# A minibinder against a Euthyneura fatty-acid binding domain

The surface covered by this 92-residue minibinder centred on a largely nonpolar loop of the target, a cytosolic fatty-acid binding protein domain-containing protein from Euthyneura. It extended onto the flanking strands, a helix and neighbouring loops.

Target sequence: MDNFYGSWKVQLDKTVGVAEVGKLFGWTEEKQQQISSLDYTLLIEASGDKTRCFLDYGAISLEFFFKLGEPFDYTGADGTQAKCTVVLDGGRLVESYVSDAGPKWQTERALNGSTMTATTTFEGADVKCIQVLVKV

Starting binder: SPPIKTFEDFQEAVEEHRKIVREEGLNREEQRELFEGFLRNAMAFVSSGAGLTKEEIDEIDRIMSRYFNIFVLLYPEFEDKSKEFFRKLRAN

Co-folded model of the target and the binder:
């Protein structure tokens, strides 16, 4: 878990797959562009016996506290609500999301030095989104 | 929040806004209200004829574009305010 601690800046020019996800969910071209343009910094740090995740999008922030394997309430940057469970699996951080409406989805975070690759996949669909973050 | 009269005031307001959002533990509605207050002051500033340089206009455009990308996604009713802001900014 400690390898994931730190501040991670998204590399927007390396994000792929947003258009394919947008087609899956019927997003307008405007929404696809807004999602593709979401610039943020992710802070992951220890907070007592929990892990704190803080996402700084500029005009808003999101903050989550969790223990590995213990579900918590999630509200995303686009207002999407889900239950999230985070586990560590083979050195990768795996976030599993279940909402009342729509497919389950999962984000898997893998580290290579100062680079984090976040891969999001959707249950029942052959699409994925990849985001690249760099430690700052 | 203090009025924005100069580009330096704008930079300070952005830093103060980001500090509050980062440190104060605001819920989603409180973050919306904070941004609305900031936006009113920023709108008044770009409408005031303050004599902004091209470099200052580009920087305000960059900062506010990032803010509106997330905020309009959450609150689509702000899309008209976004269009008005950039129209007034780019008229300087």
């Amino acid at each position: 878990m400690d390898n994931f601690y730190g501040s991670w800046k998204v590399q927007l020019d390396k994000t792929v797959g947003v258009a394919e996800v947008g087609k899956l969910f019927g997003w307008t071209e405007e929404k696809q562009q807004q999602i593709s343009s979401l610039d943020y910094t992710l802070l992951i740090e220890a907070s007592g016996d929990k892990t704190r995740c803080f996402l700084d999008y500029g005009a808003i922030s999101l903050e989550f506290f969790f223990k590995l394997g213990e579900p918590f309430d999630y509200t995303g940057a686009d207002g999407t609500q889900a239950k999230c469970t985070v586990v560590l699996d083979g050195g990768r951080l795996v976030e599993s999301y279940v909402s009342d409406a729509g497919p389950k989805w999962q984000t898997e975070r893998a580290l290579n030095g100062s680079t984090m690759t976040a891969t999001t996949t959707f249950e029942g669909a052959d699409v994925k989104c990849i985001q690249v973050l760099v430690k700052v | 929040s203090p009025p924005i009269k100069t580009f330096e005031d704008f930079q300070e307001a952005v830093e103060e806004h980001r500090k509050i959002v980062r440190e104060e533990g605001l819920n989603r509605e409180e973050q919306r209200e904070l941004f609305e207050g900031f936006l009113r002051n920023a709108m008044a500033f770009v409408s005031s004829g303050a004599g902004l340089t091209k470099e200052e206009i580009d920087e305000i455009d960059r900062i506010m574009s990032r803010y509106f990308n997330i905020f309009v996604l959450l609150y689509p009713e702000f899309e008209d305010k976004s269009k008005e802001f950039f129209r007034k900014l780019r008229a300087n």

All structures and binding effects described here were computed, and none was measured in the laboratory. Each mutant was made from the running best binder and compared with it.

## The central loop and its rim

Phe71Val replaced a ring on binder helix 3 that rested against target Ala59 and Ile60. In the complex, it was predicted to be a strongly affinity-enhancing change, and it became the running best. Valine only grazed those residues, while binder His17 gained contact with Ala59. The smaller side chain may have let the binder settle more comfortably around the loop.

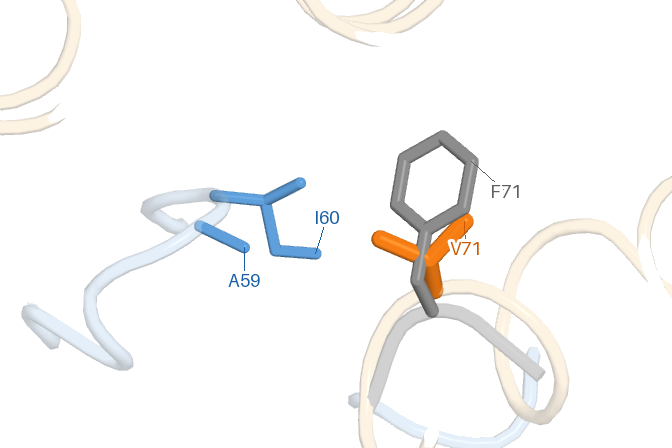
Phe71Val beside target Ala59 and Ile60, with the old side chain gray, the new one orange and target residues blue. Dashes in these pictures mark polar contacts in a single prediction; the discussion ignores those that don't recur across predictions.

Ile70Leu altered the adjacent residue, which sat among target Leu38, Tyr57, Ile60 and Ala77. The mutant was predicted to underperform the running best. Leucine lost Ala77, although binder Arg18 picked up target Gly58. Isoleucine's branching probably suited this hydrophobic site better.

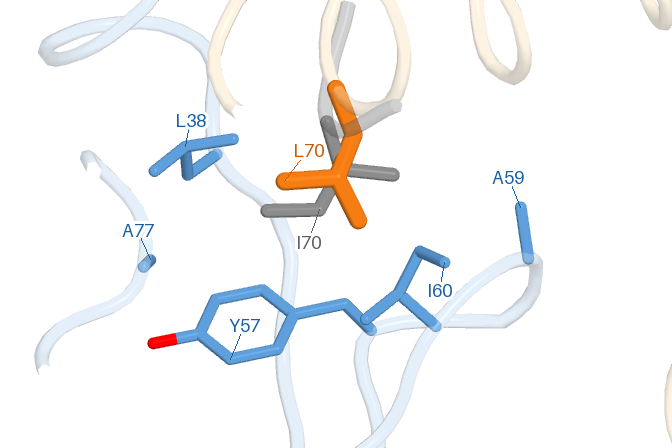
Ile70Leu among target Leu38, Tyr57, Ile60 and Ala77.

Ile70Tyr put an aromatic ring into the same cluster. In silico, affinity declined sharply relative to the running best. Tyrosine kept isoleucine's partners and hydrogen-bonded to the target's Ala77 backbone, while binder Arg28 shifted from target Thr75 to Gly76. Accommodating the ring may have cost more than the bond returned.

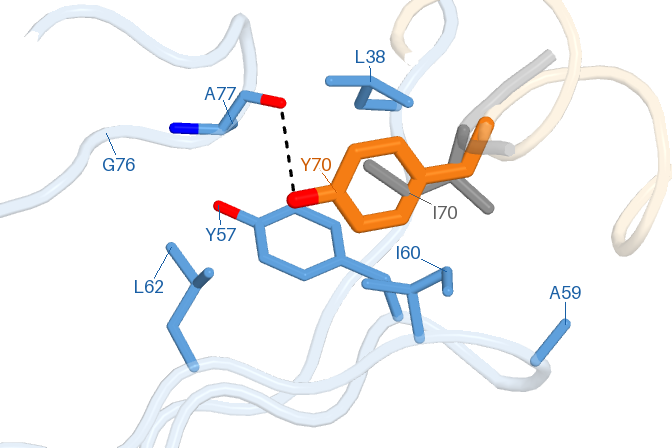
Ile70Tyr with target Leu38, Tyr57, Ile60, Gly76 and Ala77.

Asn69Ile changed a helix 3 residue that skimmed target Gln34, Ser37 and Leu38. The modelled change was affinity-neutral and was not kept. Isoleucine lay more closely against Gln34 and Leu38, but extra nonpolar contact here apparently added little.

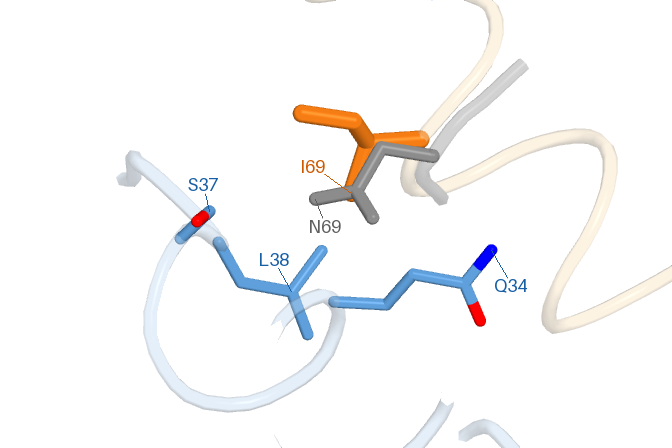
Asn69Ile near target Gln34, Ser37 and Leu38.

## The strands facing helix 1

Arg22Asp reversed a charge on binder helix 1, where arginine lightly touched target Phe54 and Asp56. Its predicted standing was far below the running best. Aspartate contacted Phe54 but brought its negative charge close to Asp56, making repulsion a likely cause.

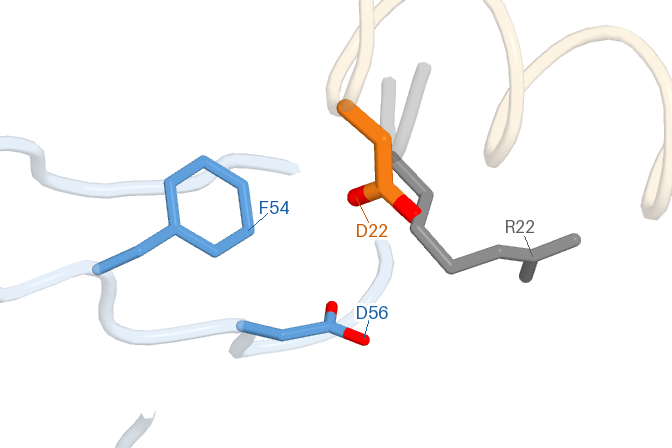
Arg22Asp opposite target Phe54 and Asp56.

Arg22Tyr exchanged the same lightly engaged arginine for an uncharged ring. Computed affinity declined relative to the running best. Tyrosine leaned on target Phe54 but offered Asp56 no countercharge. The order of positive, then neutral, then negative suggested that charge mattered here even without a salt bridge.

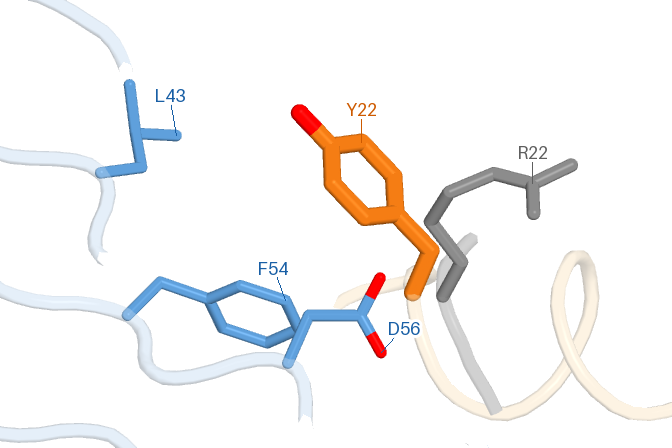
Arg22Tyr with target Leu43, Phe54 and Asp56.

Val21Met lengthened a helix 1 side chain lying against target Ala59, Ile60 and Ser61. It was predicted to leave affinity about the same, and valine stayed. Methionine kept these partners, while binder His17 lost its hydrogen bond to the Ala59 backbone and binder Arg22 and Arg28 changed contacts. The gains and losses may have cancelled.

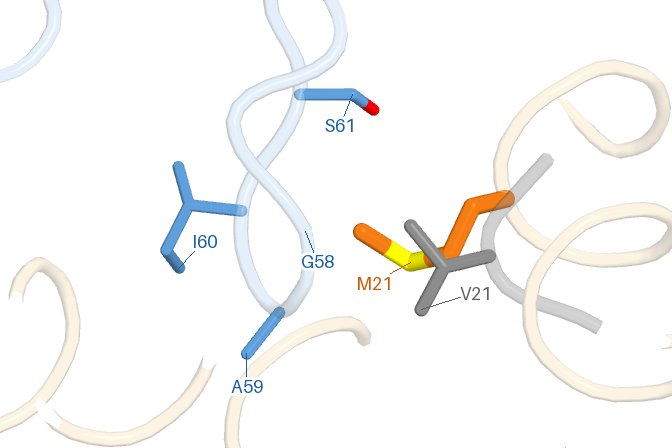
Val21Met beside target Gly58 through Ser61.

## Around the central loop: helix, strands and outer loops

Leu73Tyr enlarged a helix 3 residue nestled among target Lys31, Ile35, Leu38 and Asp78. The prediction put it far behind the running best. Tyrosine gave up Lys31 and reached target Gln34 and Ala77. The contacts alone did not explain so large a drop, though a rigid ring may have fitted poorly against the target helix.

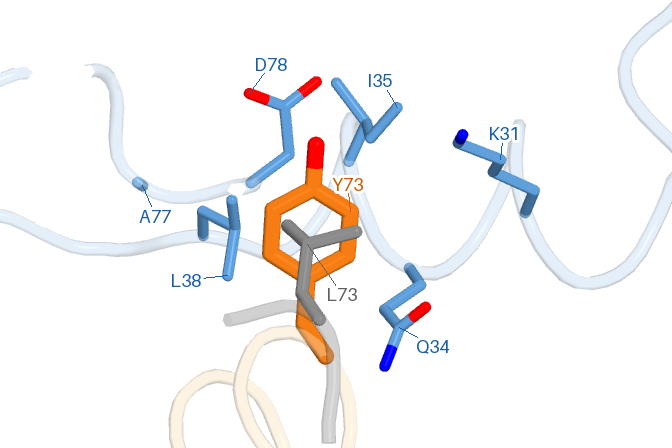
Leu73Tyr among target Lys31, Gln34, Ile35, Leu38, Ala77 and Asp78.

Gln31Phe replaced a glutamine on binder helix 2 that touched target Ile60 and hydrogen-bonded to both the backbone and side chain of Ser61. In silico, affinity fell steeply from the running best. The mutant could not be placed reliably on the target, so its contacts were unknown. Phenylalanine's side chain cannot make those bonds, which plausibly contributed.

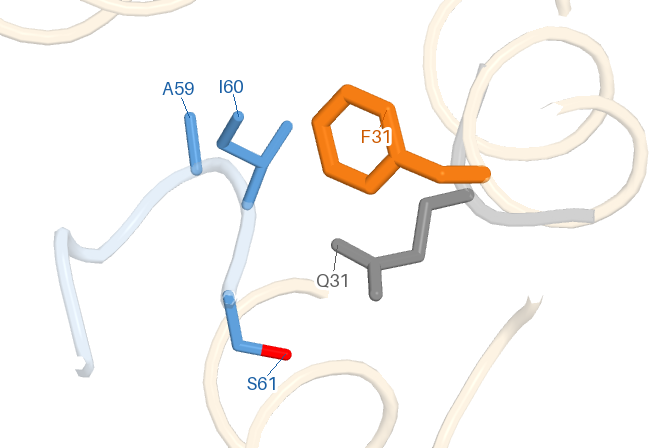
Gln31Phe laid onto the earlier design's pose, with target Ala59, Ile60 and Ser61.

Arg66Leu replaced a helix 3 arginine that formed a salt bridge with target Asp39. In the modelled complex this was an affinity-neutral change, and it was not carried forward. Leucine hardly reached Asp39, suggesting that the bridge had little net value, as is common for ion pairs competing with water.

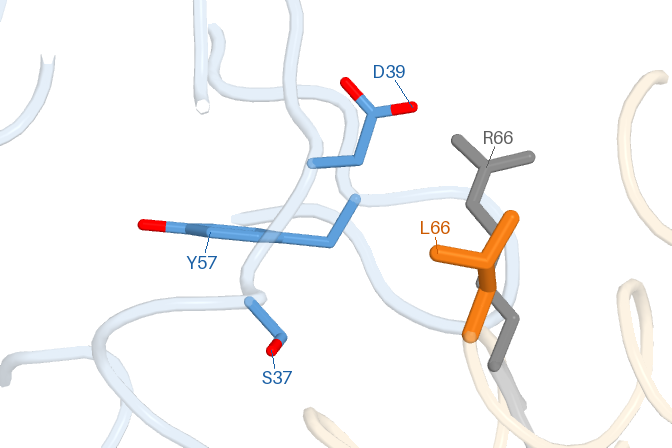
Arg66Leu near target Ser37, Asp39 and Tyr57.

Val21Glu introduced a charge where valine met target Ala59, Ile60 and Ser61. It was predicted to underperform the running best by a wide margin. Glutamate bonded to the Ser61 backbone, but binder Gln31 lost its bond to that serine's side chain, and binder Arg28 left target Thr75. A carboxylate was probably costly to desolvate here and may have competed with the glutamine.

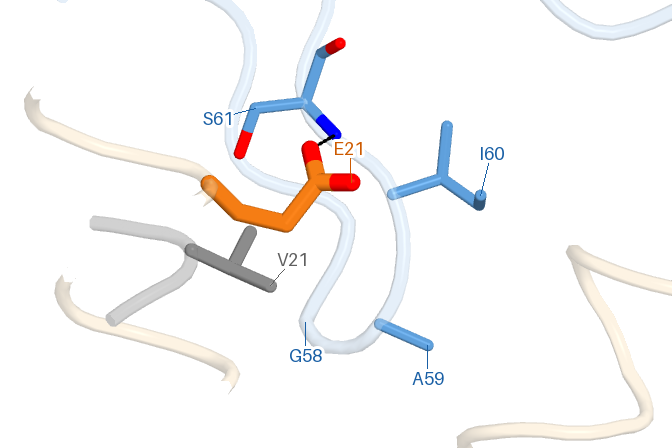
Val21Glu beside target Ala59, Ile60 and Ser61.

Arg28Leu changed a helix 2 arginine that lay against target Thr75 and hydrogen-bonded to its backbone. Computed affinity improved, and this mutant, carrying Phe71Val + Arg28Leu, became the running best. Leucine still touched Thr75 and added target Leu62. Covering that nonpolar patch apparently outweighed the loss of the backbone hydrogen bonds made by binder Arg28 and His17.

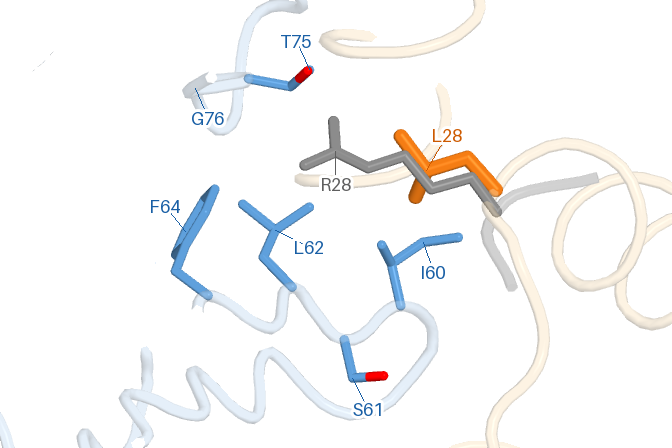
Arg28Leu with target Ile60, Leu62, Phe64 and Thr75.

Gln31Val + Val71Leu altered both the glutamine bonded to target Ser61 and the valine grazing target Ala59 and Ile60. Together they were predicted to be strongly affinity-reducing. The new leucine met Ala59, but the new valine only brushed Ile60, and the bonds to Ser61 disappeared, including one from the binder's Val21 backbone. That loss was the likelier cause, although neither replacement was tested alone.

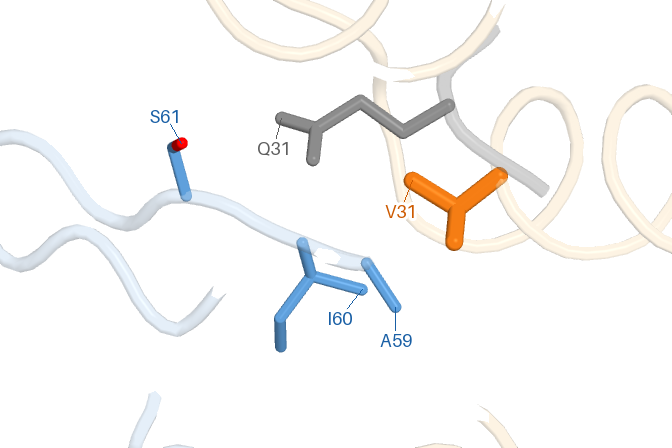
Gln31Val beside target Ala59, Ile60 and Ser61.

Val72Phe + Leu73Glu changed a helix 3 valine that skimmed target Gln34 and the leucine contacting target Lys31, Ile35, Leu38, Ala77 and Asp78. The pair's predicted standing was far below the running best. Phenylalanine remained peripheral, while glutamate formed a salt bridge with Lys31 but abandoned Ile35, Leu38 and Ala77. The ion pair probably could not repay the lost hydrophobic contact, though the phenylalanine may have contributed too.

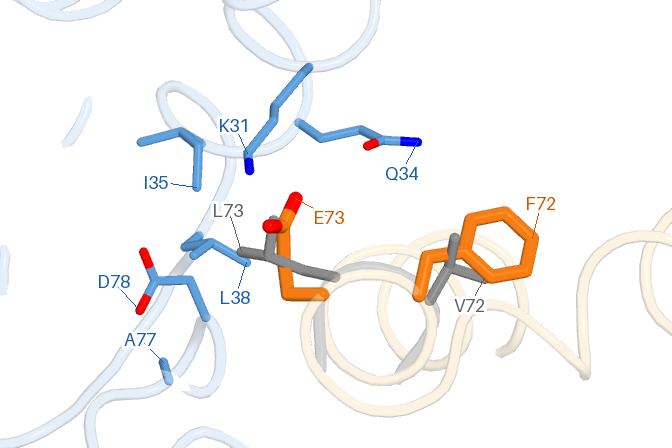
Val72Phe + Leu73Glu with target Lys31, Gln34, Ile35, Leu38 and Asp78.

## The loop tip and the charged edges

Arg22Tyr + Glu79Asn replaced the arginine now resting on target Phe54 and a helix 4 glutamate close to target Glu30. In silico, affinity declined relative to the running best. Tyrosine retained Phe54 and asparagine removed the like-charge pairing, but binder Val21 lost contacts along target Ala59 to Ser61. The result resembled Arg22Tyr alone, suggesting that the tyrosine was again responsible.

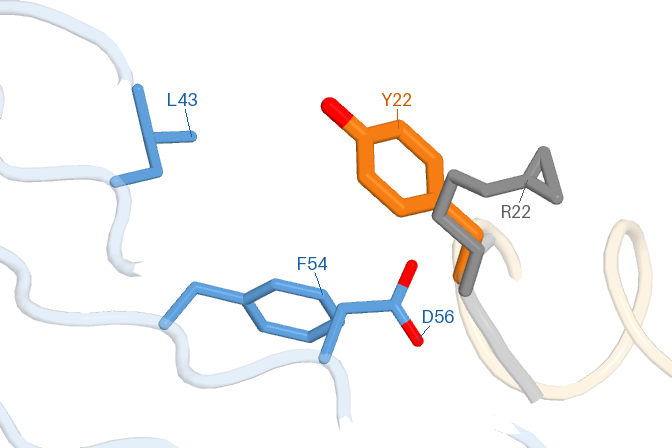
Arg22Tyr from the double mutant, with target Leu43, Phe54 and Asp56.

Val71Ile added a carbon to the valine lightly touching target Ala59 and Ile60. The change was computed to be affinity-neutral, so valine remained. Isoleucine met Ala59 more fully, and binder Gln31 regained Ile60. The position seemed to accept either branched side chain more readily than the original ring.

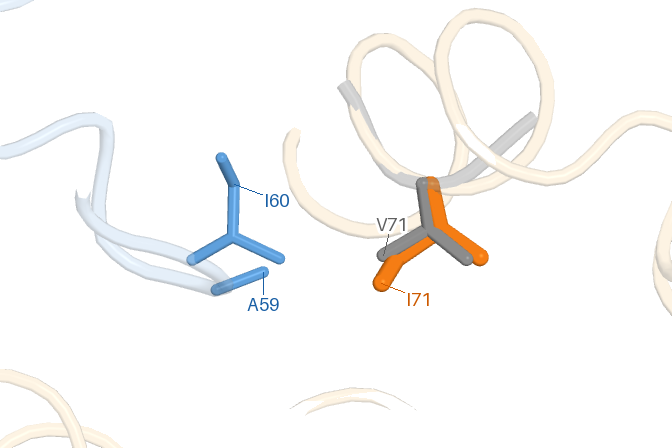
Val71Ile next to target Ala59 and Ile60.

Arg66Gln + Tyr67Phe changed neighbours on helix 3: the arginine bridged to target Asp39 but also lay near target Lys9, and the tyrosine rested on target Ala59. The pair was predicted to outperform the running best and was carried forward. Glutamine scarcely reached Asp39, phenylalanine covered target Gly58 as well as Ala59, and binder His17 recovered its bond to the Ala59 backbone. Relief of repulsion from Lys9, a snugger ring, or both could have accounted for the gain.

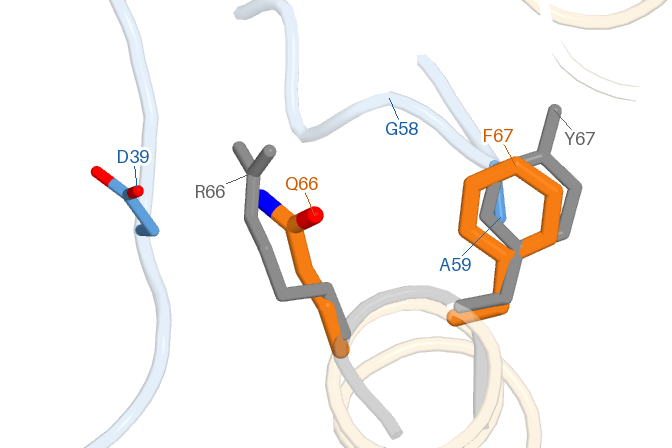
Arg66Gln + Tyr67Phe with target Asp39, Gly58 and Ala59.

Glu79Lys reversed the charge of the helix 4 glutamate near target Glu30. Computed affinity was on par with the running best, and glutamate stayed. Lysine formed a salt bridge with Glu30, presumably too exposed to solvent to matter much.

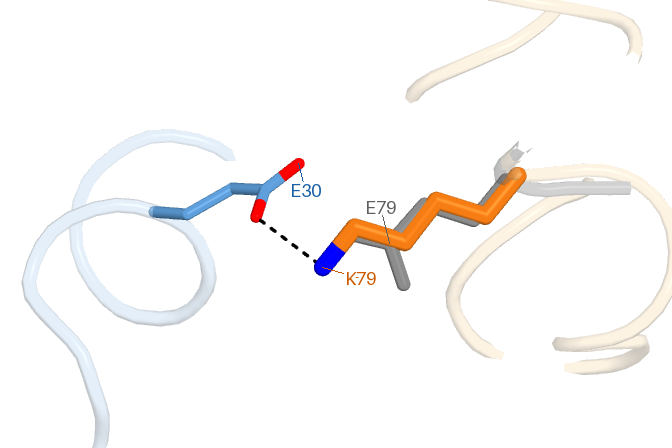
Glu79Lys opposite target Glu30.

Asn27Ser shortened a binder loop residue that had no persistent contact with the target. It was predicted to be affinity-neutral and was not kept. Serine found no lasting partner either, which likely explained the indifference.

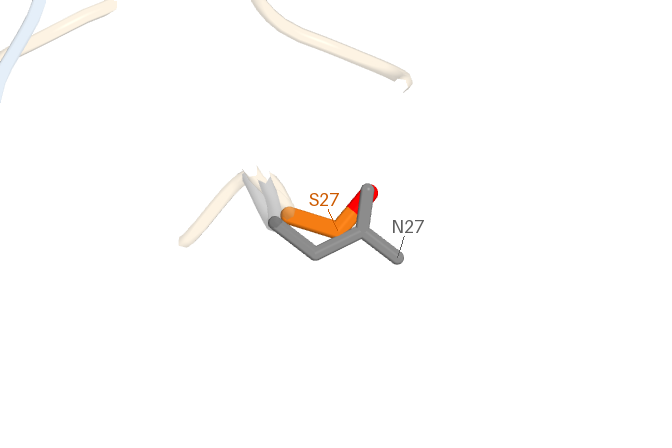
Asn27Ser, with no target residue close enough to be drawn.

## The whole interface

The best design overall carried Arg28Leu + Arg66Gln + Tyr67Phe + Phe71Val. It was predicted to bind far better than the start, with a confidently modelled interface.

Final binder: SPPIKTFEDFQEAVEEHRKIVREEGLNLEEQRELFEGFLRNAMAFVSSGAGLTKEEIDEIDRIMSQFFNIVVLLYPEFEDKSKEFFRKLRAN

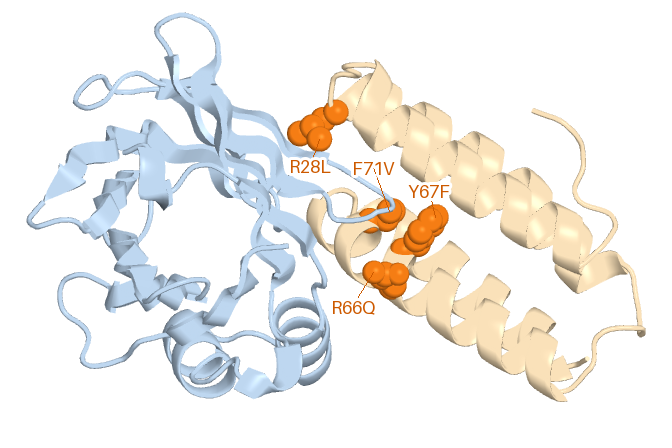
The final complex, with the target pale blue, the binder pale orange and side chains that differ from the start as orange spheres.

The predictions favored closely fitted nonpolar side chains around the target's Tyr57 to Ile60 loop and its neighbours. On the binder, that meant isoleucine at 70, valine or isoleucine at 71, valine or methionine at 21, and leucine at 28 and 73. Binder Leu74, never varied, also covered target Ile60 and Ala77. Phenylalanine at binder position 67 was favored together with glutamine at 66.

Among polar residues, the predictions favored keeping binder Gln31 to hydrogen-bond with target Ser61, and binder Arg22 near target Asp56. Salt bridges from binder positions 66 and 79 appeared optional. The binder features to avoid were aromatic rings at 22, 31, 70, 71 and 73, and acids at 21, 22 and probably 73. A new hydrogen bond or ion pair brought no predicted gain when it came at the expense of the hydrophobic fit or of the glutamine's bonds to target Ser61.